# Fitting a helical minibinder to a thioredoxin domain

The target is a thioredoxin domain-containing protein from Flavobacteriaceae, and its binding site poses a mixed chemical problem. Aromatic side chains on loops lie beside positively charged lysines and arginines, so a binder must accommodate both oily and charged surfaces. Every structure and binding effect described here is computed, not measured.

Target sequence: MGRIIYTLLLVFSVTLGLHAQQENEVKTDAEKSIWSPTMKAAIEKATTENKPILIYFTGSDWCGPCINLDKNLFHTEKFEEFATENLALYTADFPRNRDLVSKENRKINKELIHRYDQSSFPTIILVDAKGEVLGRKNGAYLPEYYFPFFEKIVSQYK

Starting binder sequence: GEEEEADEEEKDEDEDDELLYKERLKNLGPGHPEYDKLMKEFRKFLKGYRERKKARKARAARRNQ

Predicted starting complex, target first:
Amino acid sequence: MGRIIYTLLLVFSVTLGLHAQQENEVKTDAEKSIWSPTMKAAIEKATTENKPILIYFTGSDWCGPCINLDKNLFHTEKFEEFATENLALYTADFPRNRDLVSKENRKINKELIHRYDQSSFPTIILVDAKGEVLGRKNGAYLPEYYFPFFEKIVSQYK
Amino acid sequence: GEEEEADEEEKDEDEDDELLYKERLKNLGPGHPEYDKLMKEFRKFLKGYRERKKARKARAARRNQ
């Protein structure tokens, strides 16, 4: 009798723990909130907070390496914590589905390609508030190669 | 007017589509099984692109007479 009750309680406790852990791993809209909705807003944040701007050139619904970089770098707690402290962020997205990006942002994103001579996806470019290039990475790298690059630029910015 | 605004929107969409074809082809690479199919789609798109551009120029010239 007591062994059966013990077994039911243990199973119940494990299932509750698994459920809570699943909820903790769900990526939230808060992660998206650190990305400025426009380049203008990113420039304003960078000016106000004295931070460089990371411009991320991506194809959110067709670029396989970009989708992997989103999952393995940009949507991680480590990046979110680093960026909250150190960066203003803007995504220059070029999706197949035009509804994913406003008409105004599509125009600005094309201007950013021309200004920075961008030629591959993914590309990240770090700039100051005036838009002058501090550093760039063309193409996809393993996530661990990005933080030394970010840290060098951020340490020299201040 | 309405025609000029429609022409500008068509131009913007054509330019967006051209960029997207170029970037998708670069991302896919010539060794990928789907590359030739996508390139064929791009060539068909480019034929239509040139015709639409020519038509837009002709309409603009008539508006300025």

The binder has 65 residues and meets the target with its first helix, where all the mutations lie. Each round is compared with the working design, the best variant so far.

## Round 1: E9D and R24Y

Problem: What happens when E9D shortens an acid and R24Y replaces a charged side chain with an aromatic one?

Solution: Predicted binding is reduced, and neither mutation is kept. Binder E9 forms a salt bridge with target K103, while binder R24 rests against target W62 and R96. The variant cannot be placed reliably on the target, and either mutation could be responsible.

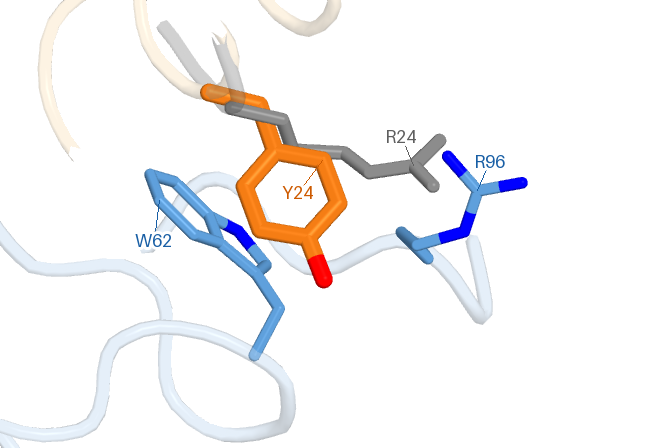
R24Y beside target W62 and R96, with the old side chain gray, the new one orange and target residues blue. These views use one predicted model apiece and draw its polar contacts as dashes; the description keeps to bonds found in a majority of the models.

## Round 2: D12Y

Problem: How does the binder respond to the bulky ring of D12Y?

Solution: The variant is expected to be a weaker binder and is set aside. Binder D12 only grazes target K110, yet with tyrosine the modelled complex becomes uncertain. So slight a contact does not explain the loss.

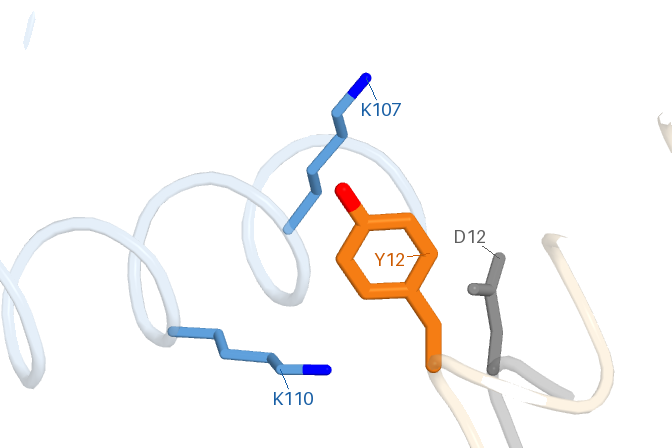
D12Y with target K107 and K110.

## Round 3: E18L

Problem: What follows when E18L turns an acid into a hydrophobic residue?

Solution: Predicted binding is essentially unchanged, and E18 stays. Neither side chain touches the target consistently, which probably explains the tolerance. Elsewhere, binder N27 gains a hydrogen bond to the backbone of target F121, without evident benefit.

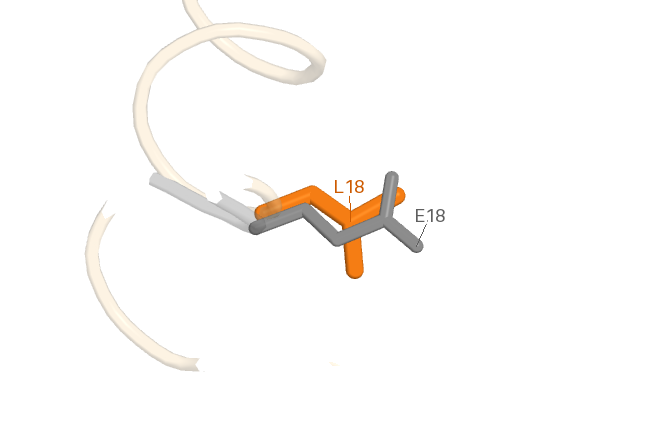
E18L, with no target residue near enough to draw.

## Round 4: E15R

Problem: What does reversing a charge with E15R do?

Solution: It is expected to reduce affinity, so E15 remains. The glutamate forms a salt bridge with target K110. Arginine would put a positive charge near that lysine, making repulsion a plausible cause, although the variant's position is too uncertain to confirm it.

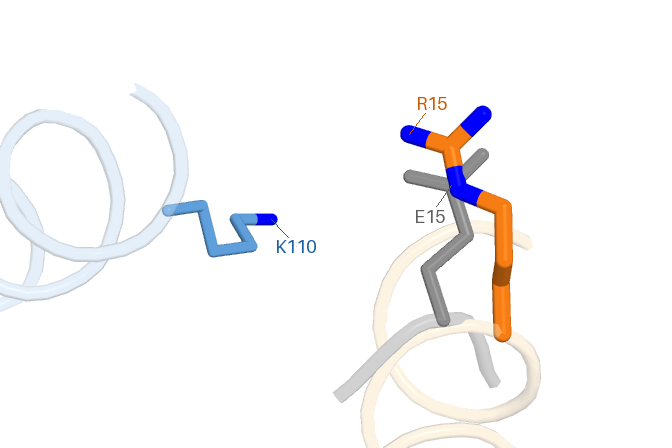
E15R beside target K110.

## Round 5: D17V and R24Y

Problem: How does the binder fare when D17V and R24Y each remove a charge?

Solution: Predicted binding is greatly reduced, and the pair is dropped. Valine cannot keep the salt bridge from binder D17 to target R98, and tyrosine replaces the arginine lying against target W62 and R96. No dependable complex emerges, and the two effects cannot be separated.

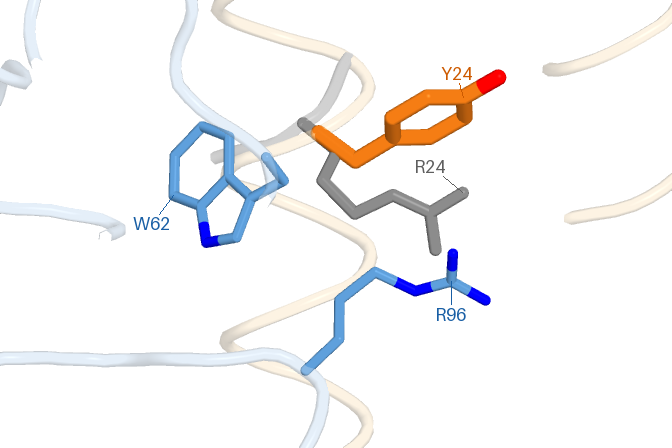
R24Y near target W62 and R96, with the variant laid onto the earlier design's pose.

## Round 6: D12Y and R24E

Problem: What comes of pairing D12Y with the charge reversal R24E?

Solution: A weaker binder is expected, so the starting design stands. Binder R24 lies near the like charge of target R96, which might seem to invite an acid. Yet the variant finds no reliable placement. Since D12Y is unfavorable alone, this shows only that R24E does not rescue it.

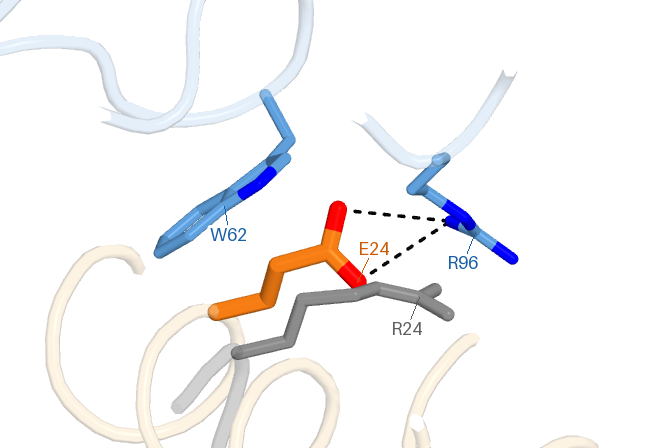
R24E with target W62 and R96.

## Round 7: E23T

Problem: What is the effect of E23T, which introduces a smaller, neutral side chain?

Solution: Predicted binding is improved, and E23T enters the working design. Both glutamate and threonine lie against target W62 and F121, and binder K26 now also leans on target S119. The aromatic rings probably prefer a neutral neighbor, because shielding a charge from water is costly.

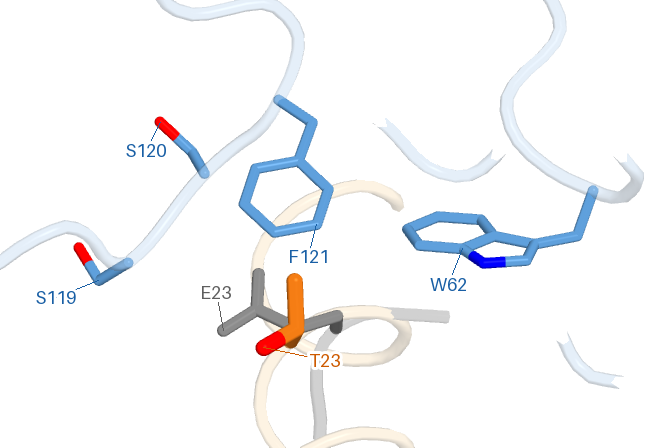
E23T among target W62, S119, S120 and F121.

## Round 8: R24D

Problem: How does R24D, a swap to a short acid, fare alone?

Solution: It is expected to reduce affinity sharply, and R24 is retained. The arginine touches target W62 and R96, whereas the aspartate variant has no trustworthy placement. Arginine's long, flat-tipped side chain suits a tryptophan ring, and that packing may outweigh the nearby like charge.

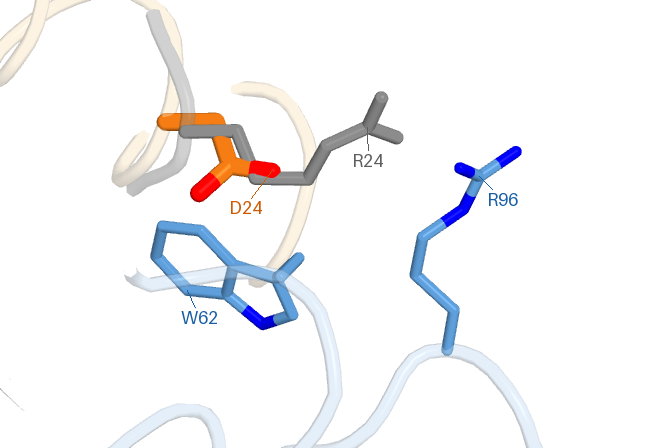
R24D near target W62 and R96, with the variant superimposed on the earlier design's pose.

## Round 9: D17Q

Problem: What happens when D17Q exchanges an acid for a neutral amide?

Solution: Predicted binding stays about the same, and the working design keeps D17. Glutamine loses the salt bridge to target R98, but binder E9 and D16 both pair with that arginine instead. Neighboring acids appear able to cover for one another here.

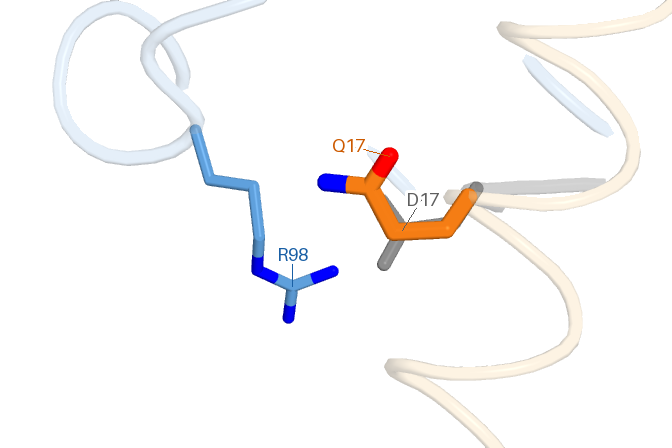
D17Q beside target R98.

## Round 10: D12E and T23L

Problem: What do a longer acid, D12E, and a larger hydrophobic residue, T23L, do together?

Solution: They are expected to enhance affinity greatly, and both are carried forward. Binder L23 keeps threonine's contacts with target W62 and F121 and also reaches target F94 and S119. Binder position 12 merely shifts from brushing target K110 to brushing K103. Fuller packing among the aromatic rings is the likelier cause, though neither mutation is tested alone.

Nearby, binder L20 moves from target W62 and R96 to P95, binder N27 gains a hydrogen bond to the backbone of target S119, and binder E13 eases away from target R98.

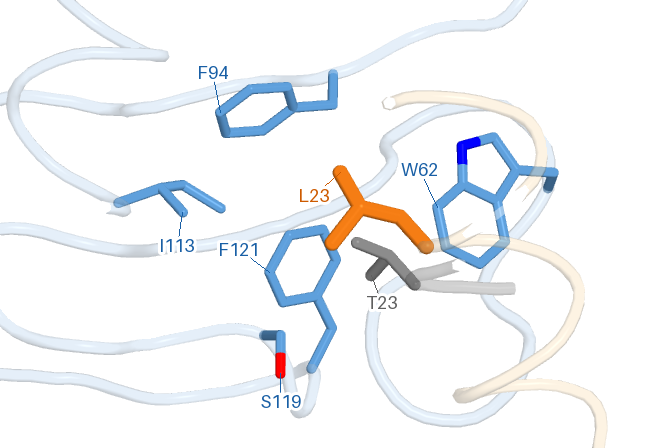
T23L among target W62, F94, I113, S119 and F121.

## Round 11: D16T

Problem: How does the binder respond when D16T replaces an acid with a small polar residue?

Solution: Predicted binding is reduced, so D16 stays. The aspartate forms a salt bridge with target K110, while threonine only skims target R106. The lost charge pair probably accounts for the result.

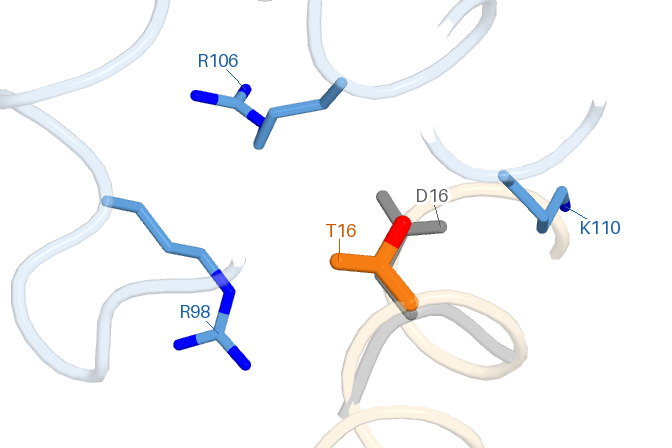
D16T with target R98, R106 and K110.

## Round 12: E13D

Problem: What does shortening an acid with E13D do?

Solution: Expected affinity is practically unchanged, and E13 remains. Where glutamate lightly touches target R98, aspartate packs against it and makes a salt bridge and a backbone hydrogen bond. Binder E12 also pairs with target K103, and binder L20 regains target W62 and R96. Extra contacts need not mean stronger predicted binding.

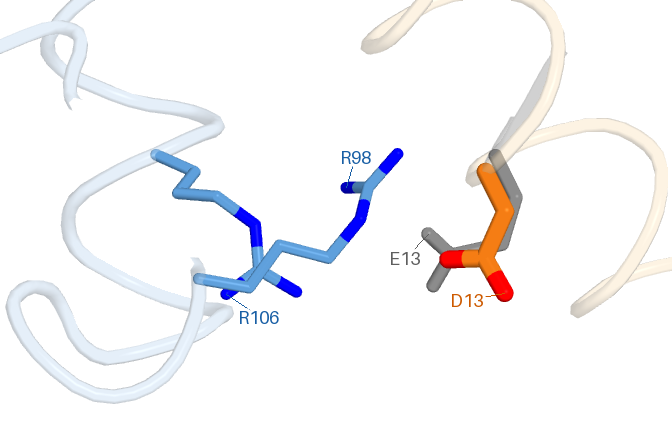
E13D with target R98 and R106.

## Round 13: D16V and L23V

Problem: What follows from introducing two valines, D16V and L23V?

Solution: The variant is expected to be a much weaker binder and is discarded. Binder V16 touches target K110 but cannot form the salt bridge, and the shorter V23 no longer reaches target F94. The binder shifts: its L19 leaves target F94 and K110 for I113, and its L20 leaves target P95. Lost charge pairing and poorer packing may both contribute.

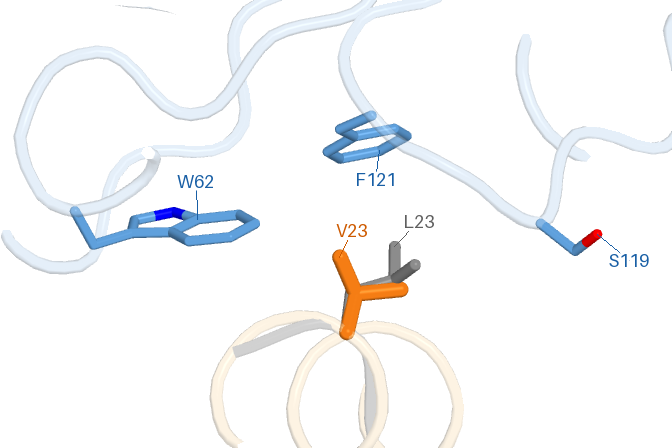
L23V with target W62, S119 and F121, with the old binder laid onto the new pose.

## Round 14: L20V and N27H

Problem: What happens when L20V trims a side chain and N27H adds a ring?

Solution: Predicted binding is improved, and both mutations join the working design. Binder V20 keeps target F94 but releases P95. Binder H27 lies against target W62 and P65, giving up asparagine's packing with target S120 and F121 and its hydrogen bonds to the backbone of target S119 and F121. Binder E13 and D17 also settle against target R98. The helix may sit more snugly, but neither mutation can be credited alone.

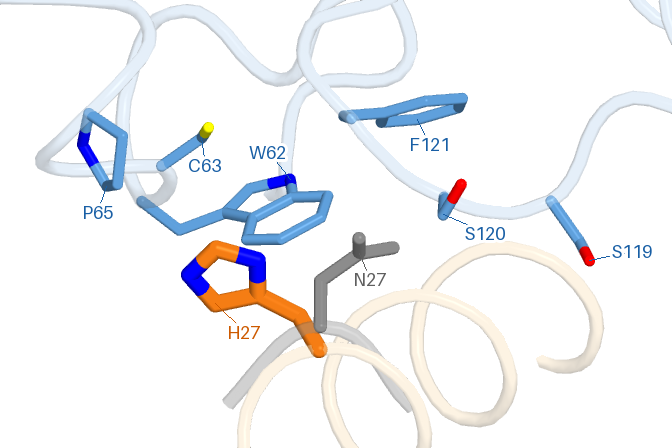
N27H among target W62, C63, P65, S119, S120 and F121.

## Round 15: L23F and K26N

Problem: How does the aromatic L23F fare alongside the shorter, neutral K26N?

Solution: Predicted binding is about level, and neither is adopted. Binder F23 meets the same target residues as leucine does in the working design: W62, F94, I113, S119 and F121. Binder K26 touches and hydrogen-bonds to target S119, while N26 bonds to that serine's backbone. Both replacements seem to fill similar roles to the originals.

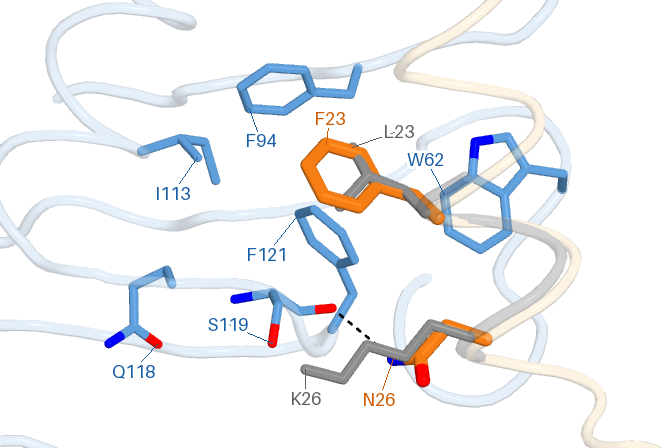
L23F and K26N with target W62, F94, I113, Q118, S119 and F121.

## Round 16: V20L and L23M

Problem: What comes of two hydrophobic exchanges, V20L and L23M?

Solution: They are expected to reduce affinity substantially and are not kept. Binder L20 adds target W62 and R96 to its contact with F94, but M23 holds only target F94 and F121, losing W62, I113 and S119. Binder L19 also loses target F94, while target R98 loses its salt bridge with binder E13 and its packing with D17. The larger leucine and flexible methionine may together disturb the fit along the helix.

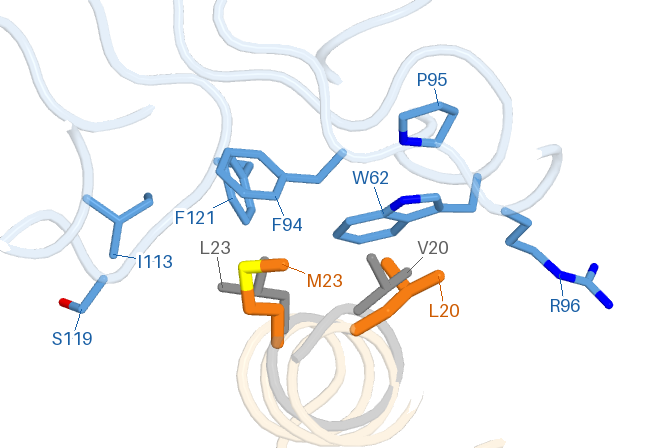
V20L and L23M with target W62, F94, P95, R96, I113, S119 and F121.

## Round 17: E13D and H27N

Problem: What happens when E13D accompanies a return to asparagine, H27N?

Solution: Predicted binding is effectively unchanged, so the working design stands. Binder D13 keeps the salt bridge to target R98 and adds one to R106. Binder N27 still touches target W62, trading P65 for its earlier contacts with target S119, S120 and F121. Both asparagine and histidine appear acceptable, though E13D could mask a difference.

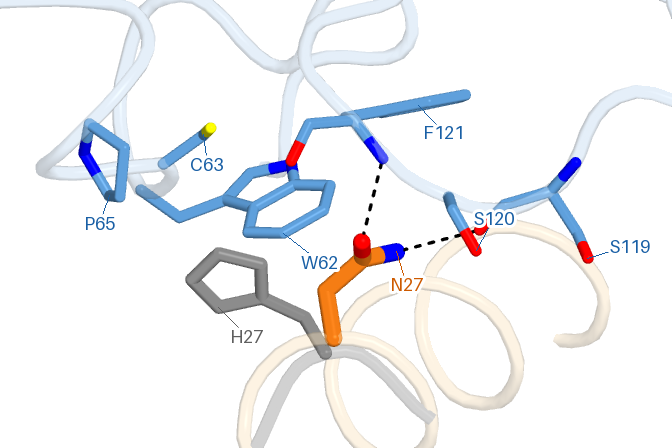
H27N among target W62, C63, P65, S119, S120 and F121.

## Round 18: E15Y and L23F

Problem: What is the effect of two aromatic substitutions, E15Y and L23F?

Solution: Expected affinity is much the same, and neither is carried forward. Binder E15 now only grazes target K110, and tyrosine makes no lasting contact, so there is probably little to lose. Binder F23 again matches leucine's partners, and binder D16 gains packing against target K110.

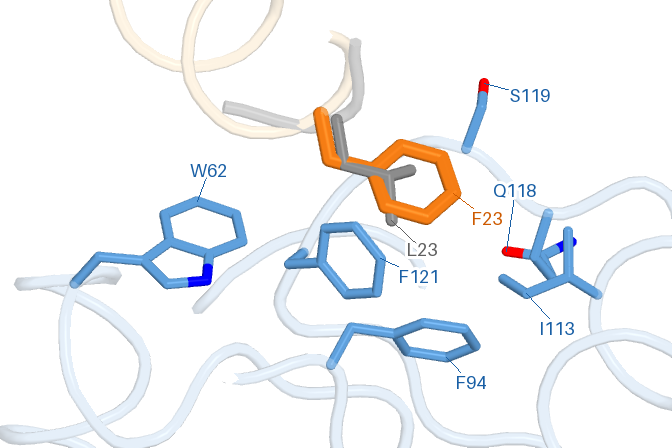
L23F with target W62, F94, I113, Q118, S119 and F121.

## Round 19: E13R and V20L

Problem: How does the charge reversal E13R fare with V20L?

Solution: Predicted binding is reduced, and both are set aside. Binder R13 still touches target R98, but a like charge replaces the salt bridge, and binder D17 loses its packing there. Binder L20 again extends beyond target F94 to W62 and R96. Repulsion, the added bulk or both could be responsible.

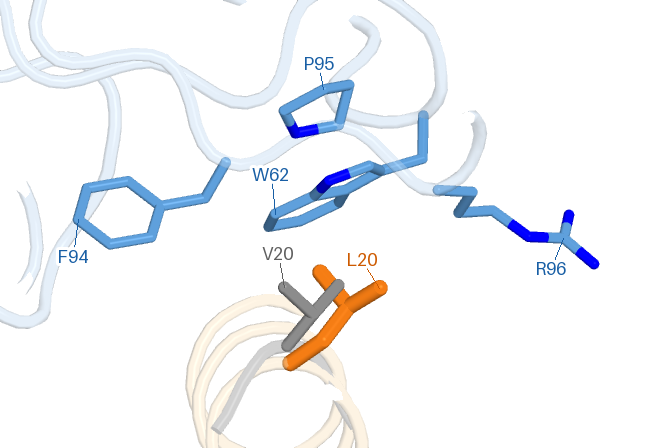
V20L with target W62, F94, P95 and R96.

## The resulting design

The best design overall is the variant from round 14. It differs from the start by D12E, L20V, E23L and N27H and is expected to be a much stronger binder, with a confidently modelled interface.

Final binder sequence: GEEEEADEEEKEEDEDDELVYKLRLKHLGPGHPEYDKLMKEFRKFLKGYRERKKARKARAARRNQ

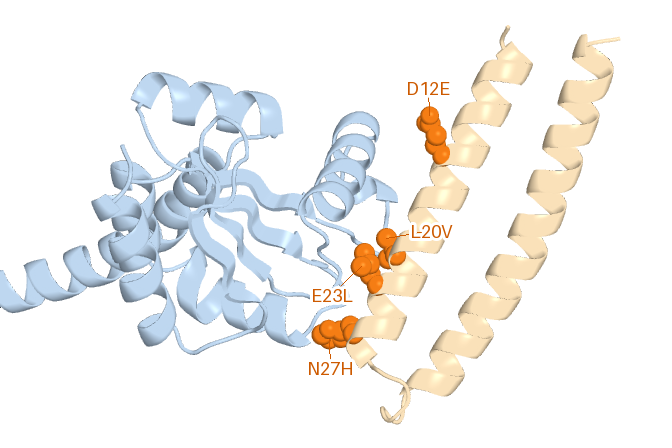
The whole final complex, with the target pale blue, the binder pale orange and side chains that differ from the start as orange spheres.

## What this target wants from a binder

The predictions favor a hydrophobic center. At binder position 23, leucine or phenylalanine fits among target W62, F94, I113 and F121, supported by binder L19 and V20 against target F94. Variants with valine or methionine at 23, or a return to leucine at 20, fare worse, although each carries a second mutation.

Beside this center, the predictions favor arginine at binder position 24 and histidine or asparagine at 27, both against target W62, with lysine or asparagine at 26 hydrogen-bonding to target S119. Every variant that replaces R24 has reduced predicted binding.

Toward the target's basic patch, they favor acids: binder E9 for target K103, E13 and D17 for target R98, and especially D16 for target R106 and K110. Binder position 17 tolerates glutamine, and 18 tolerates leucine. The predictions argue against removing the charge at 16, placing tyrosine at 12, or putting arginine at 15 and possibly at 13.